The target is an archaeal CYTH domain-containing protein.

Target sequence: MLEVEVKYRSPGNDIVEKTLARLGAKKISDGAMEDLYFAHPIKDFGKSDEALRLRKTADGAELTYKGARMALEHTKAREEVTLKTDNPLAIQRILERLGFKEVYVVRKSRRTYQLDKLRVEIDDVEGLGEFVELEIMTESPERSATLMETARKELVLEKIEPKTYLELLIEKGLSKETDKK

Starting minibinder: MKLSFEVEIEEFNEEAVEAEIRKLEKLKEKIDSSSDLSPKVKKAIDIMIEMVRALYKYYGNSSKPFVLKVRIPL

All structures and binding effects described here are computed rather than measured.

The first variant makes V70→I and R71→K in the binder's second strand. V70 rests against target L2 and V4, while R71 forms salt bridges with target E3, E5 and E80. The modelled interface is essentially unchanged, so the starting design remains the incumbent, the best so far. I70 retains L2 but loses V4, and K71 bridges only to E5. The backbone hydrogen bond to E3 survives, which may explain the tolerance.

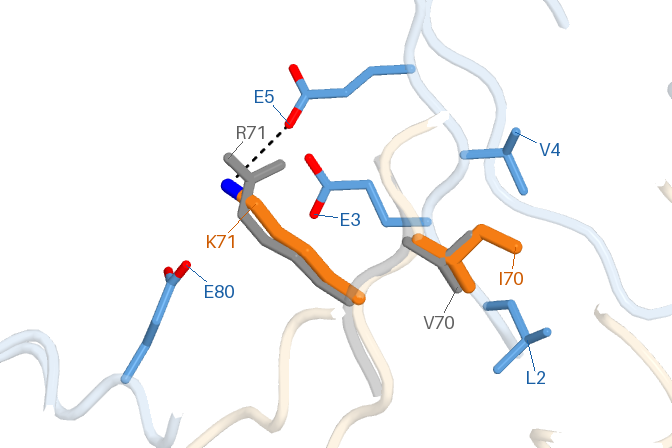
V70→I and R71→K, with old side chains in gray, new ones in orange, and target L2, E3, V4, E5 and E80 in blue. Only one of the repeated predictions is pictured each time, with dashes for its possible hydrogen bonds; the description keeps to bonds found in a majority of the models.

In the binder's second helix, E50→R reverses the charge of a residue lying against target P141. The modelled interaction gets stronger, and this variant becomes the incumbent. Arginine keeps the proline contact and adds a salt bridge to target E142, so the gain probably comes from complementing that acidic neighbour.

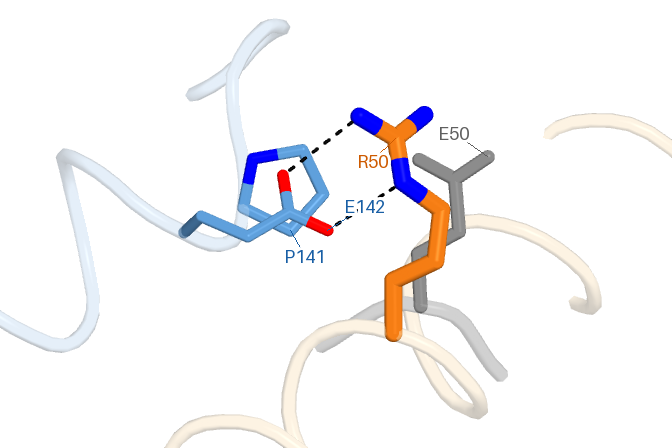
E50→R beside target P141 and E142.

Next door, M51→L replaces a methionine that touches target P141 and A145. The variant scores level with the incumbent and is set aside. Leucine keeps both contacts and reaches target V4, while binder Y59 loses its hydrogen bond to target Y8. Either hydrophobic side chain seems to suit this patch.

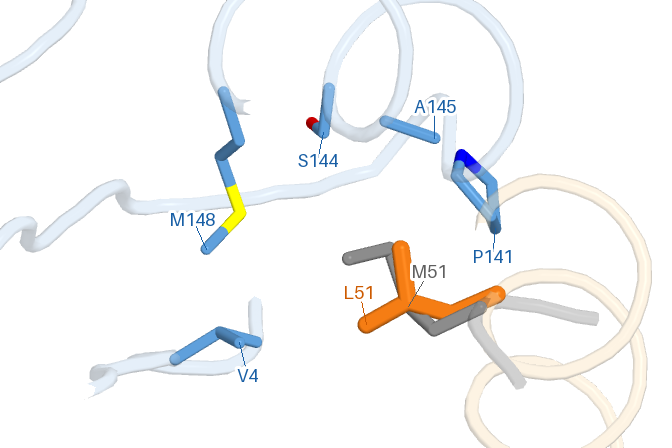
M51→L among target V4, P141 and A145.

M51→L is then paired with K69→T in the second strand, where the lysine leans on target E5 and pairs with its backbone. The modelled interface improves, and both mutations are carried forward. L51 again reaches target V4, and T69 keeps only the backbone hydrogen bond. Since leucine alone made no difference, threonine appears responsible, at least alongside L51. Its preference for β-strands is a possible reason.

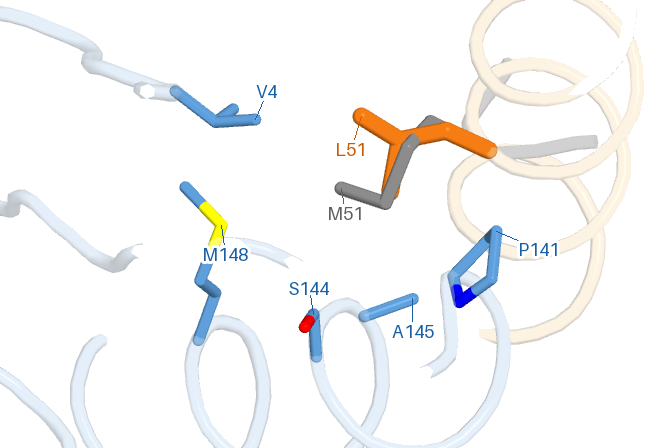
M51→L in the paired variant, with target V4, P141 and A145.

L68→M alters a second-strand residue that only grazes target V4, E5 and V6. This mutation is predicted to stabilize the complex and joins the incumbent. Methionine brushes the same residues just as lightly, so the contacts do not explain the gain.

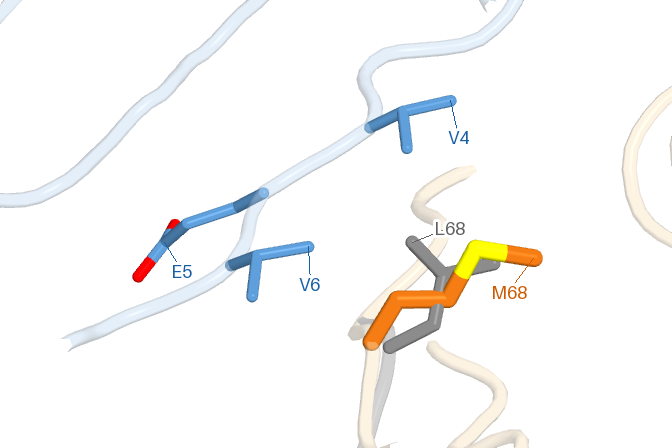
L68→M opposite target V4, E5 and V6.

The next variant combines L27→M in the first helix with F66→Q in the second strand. L27 nestles against target L72, E73 and T75, and F66 against target I160. The modelled interface deteriorates sharply, and neither is kept. M27 holds only T75, while Q66 still meets I160. Binder E6 also loses its backbone hydrogen bond to target K76, and binder K23 its contact with target H74. A loosened grip on this stretch or a polar group against I160 could each be to blame.

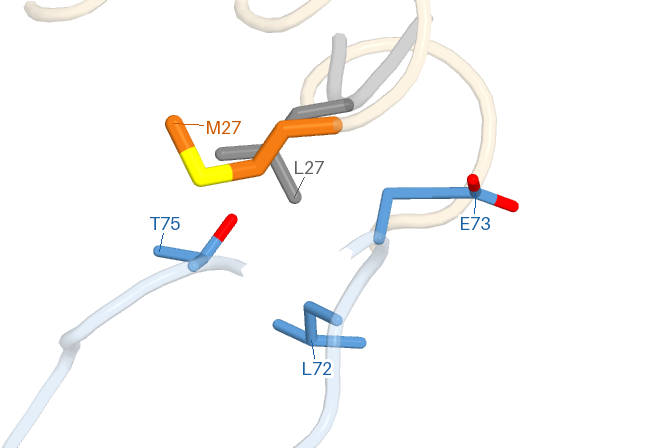
L27→M near target L72, E73 and T75.

S4→L, in the first strand, comes with L51→Q. The serine hydrogen-bonds to target E80 and pairs with the backbone of target R78, while L51 contacts target V4, P141 and A145. The variant scores below the incumbent and is dropped. L4 preserves the backbone pairing but loses E80. Q51 gains a hydrogen bond to target S144 while giving up V4 and A145. The cost may lie in the lost serine bond, in placing an amide on a hydrophobic patch, or both.

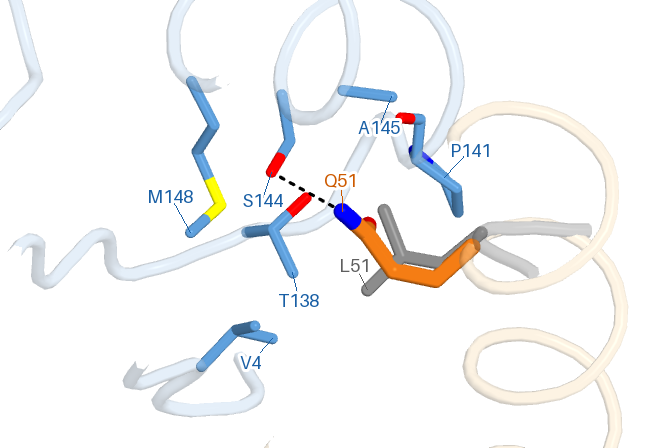
L51→Q with target V4, P141, S144 and A145.

E20→Q and Y58→E change one residue in each helix. E20 has no persistent target contact, whereas Y58 lies against target T146 and E149 and hydrogen-bonds to the threonine. Together they are expected to help, and both enter the incumbent. Q20 just skims target T75, and E58 keeps the tyrosine's contacts while adding target A145. The aromatic ring seems dispensable, but the gain cannot be assigned to either mutation.

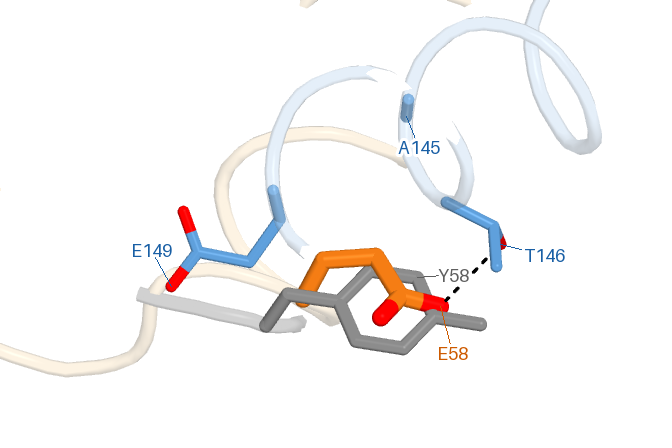
Y58→E facing target A145, T146 and E149.

L55→Y enlarges a second-helix residue that sits on target A145. The modelled interaction gets weaker, so leucine stays. Tyrosine extends to target S144 and M148, but contacts vanish elsewhere, including binder A44 with target L2 and the hydrogen bond from the binder's S4 side chain to target R78. The bulkier ring may shift how the whole binder sits.

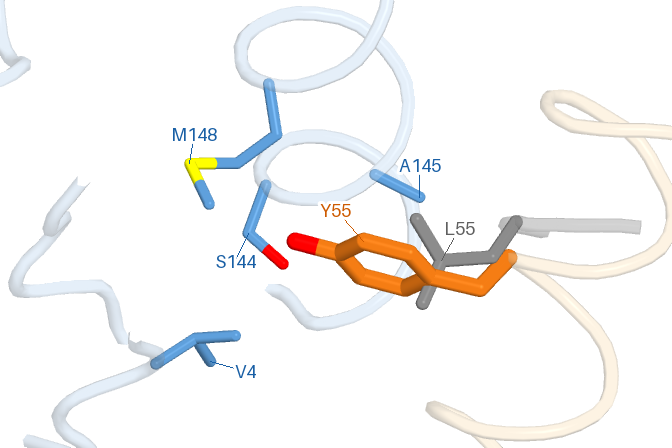
L55→Y near target S144, A145 and M148.

Q20→W is tried with I47→L. Q20 is marginally in contact with target T75, and I47, in the second helix, touches target L2. The pair is expected neither to help nor to hurt, and the incumbent stands. Tryptophan finds no lasting partner, while L47 keeps L2 and adds target P141. Position 20 probably contributes little directly, and the swap at 47 conserves hydrophobic character.

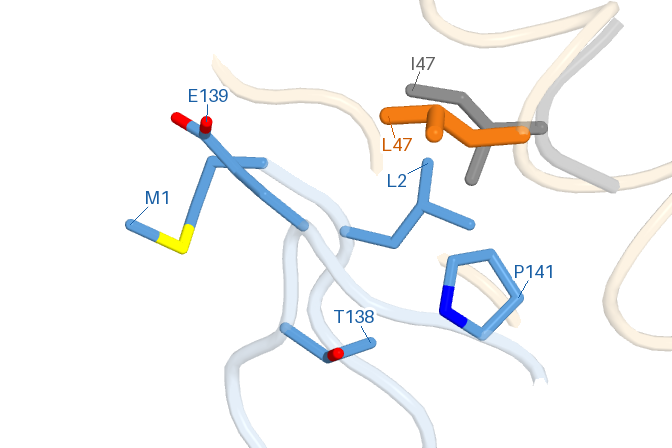
I47→L beside target L2 and P141.

R71→K now comes alone, again replacing the arginine that bridges target E3, E5 and E80. The predicted stability of the complex hardly moves, and arginine is retained. Lysine loses the E3 salt bridge but keeps the others and the backbone pairing. Either cation apparently serves this acidic cluster.

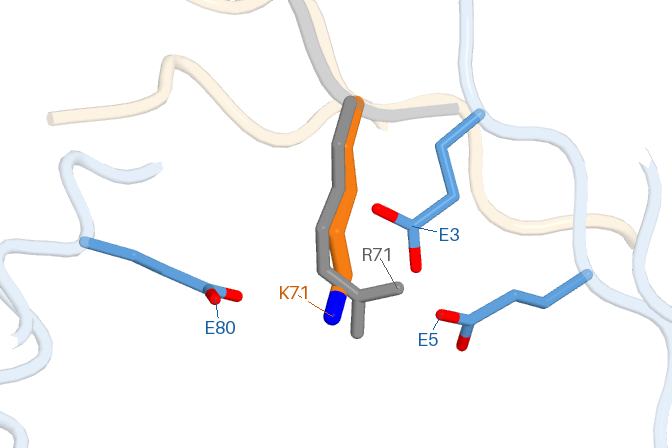
R71→K among target E3, E5 and E80.

R50→K makes the same exchange where arginine contacts target P141 and bridges to target E142. The variant scores about even with the incumbent, which keeps R50. Lysine touches the proline without forming the bridge. This suggests that the earlier gain owed more to removing a negative charge near E142, or supplying a positive one, than to a particular ion pair.

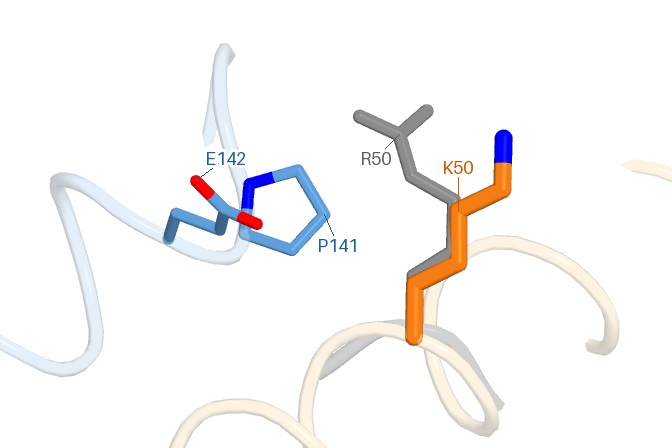
R50→K next to target P141 and E142.

Y59→R in the second helix accompanies V67→A in the second strand. The tyrosine lies along target E149 and R152, and the valine meets target P162. The modelled interface improves, making this the new incumbent. R59 forms a salt bridge with E149, though it is close to the like-charged R152, and A67 still reaches P162. Binder E6 also switches its salt bridge from target K76 to target R69. Pairing with E149 is a plausible source of the gain, but neither mutation is tested alone.

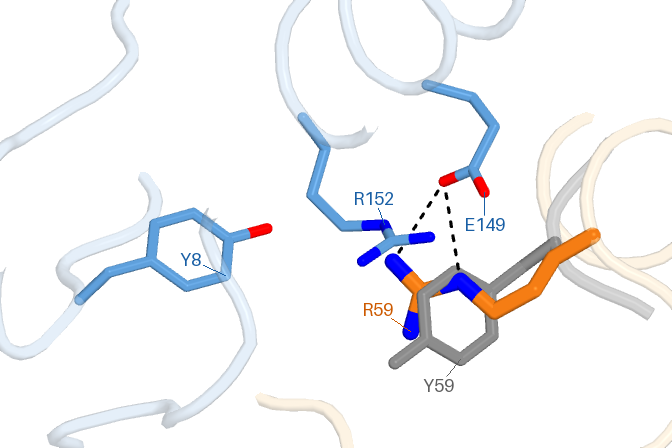
Y59→R with target Y8, E149 and R152.

Back in the first strand, F5→L removes a ring that rests on target A77. The modelled interaction is much the same, and F5 stays. Leucine contacts both A77 and target T75, so an aliphatic side chain appears sufficient.

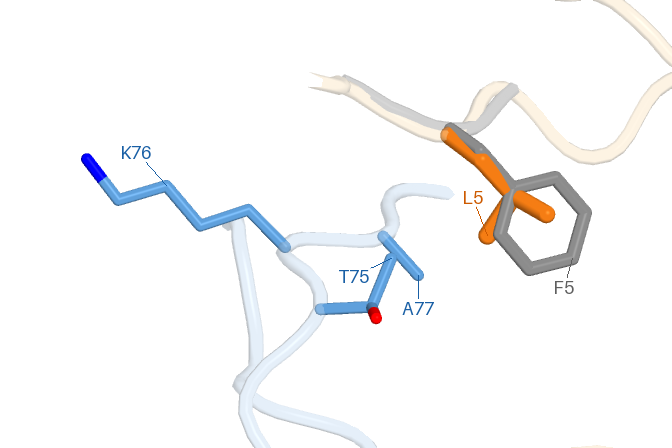
F5→L alongside target T75, K76 and A77.

S4→V removes the hydroxyl that hydrogen-bonds to target E80 and the backbone of target R78. The variant scores on a par with the incumbent and is not adopted. Valine maintains the strand pairing and fits against both residues, perhaps offsetting the lost bonds. The hydroxyl therefore looks optional, and the earlier setback more likely reflects leucine's shape at 4 or glutamine at 51.

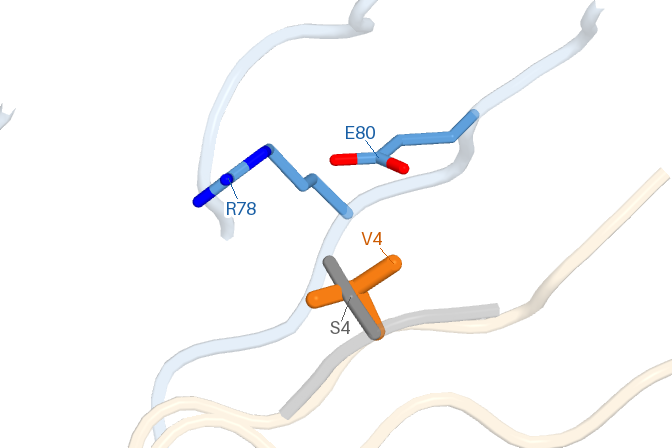
S4→V by target R78 and E80.

L3→F, in the first strand, is combined with L55→Y. L3 makes only glancing contact with target R78 and E79, and L55 sits on target A145. The pair is predicted to destabilize the complex and is discarded. F3 settles against E79 and Y55 adds target M148, but binder L51 loses target A145, and binder F66 and M68 lose target V6 and V4, respectively. Tyrosine is the likelier cause, given its result alone.

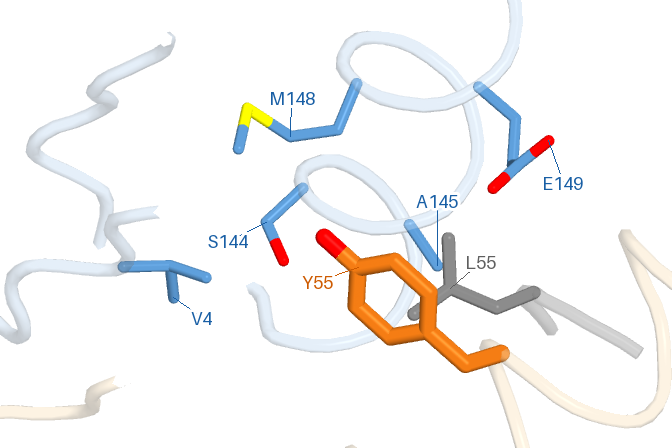
L55→Y in the paired variant, with target V4, A145 and M148.

The best design overall carries E20→Q, E50→R, M51→L, Y58→E, Y59→R, V67→A, L68→M and K69→T. It scores far above the start, and its interface is predicted with confidence.

Final sequence: MKLSFEVEIEEFNEEAVEAQIRKLEKLKEKIDSSSDLSPKVKKAIDIMIRLVRALYKERGNSSKPFAMTVRIPL

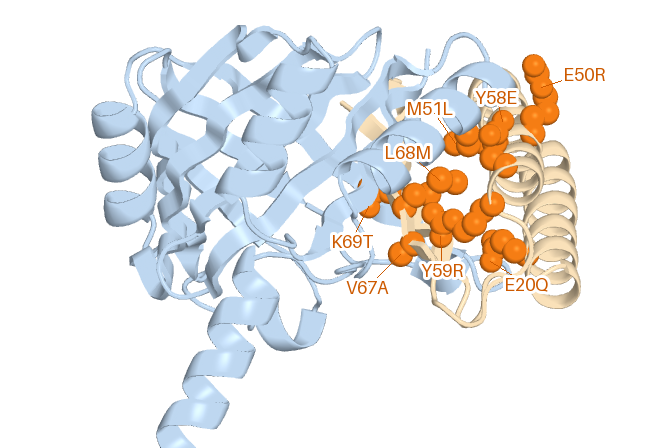
The final complex, with the target in pale blue, the binder in pale orange and the mutated side chains as orange spheres.

The predictions favor a binder that pairs backbones with two stretches of the target: binder positions 2, 4 and 6 with target E80, R78 and K76, and binder 69 and 71 with target E5 and E3. Along the binder's strands they prefer methionine at 68 and, alongside L51, threonine at 69. They accept serine or valine at 4, phenylalanine or leucine at 5, and arginine or lysine at 71.

On the binder's second helix, they favor medium-sized hydrophobic residues at 47, 51 and 55, covering target L2, V4, P141 and A145, and a cation at 50 near target E142. Binder E58 and R59 also fit, though each is supported only as part of a pair. The changes to avoid are tyrosine at 55 and the combinations S4→L with L51→Q and, above all, L27→M with F66→Q. Extra local contacts offer no assurance of a better modelled interface when others are lost elsewhere.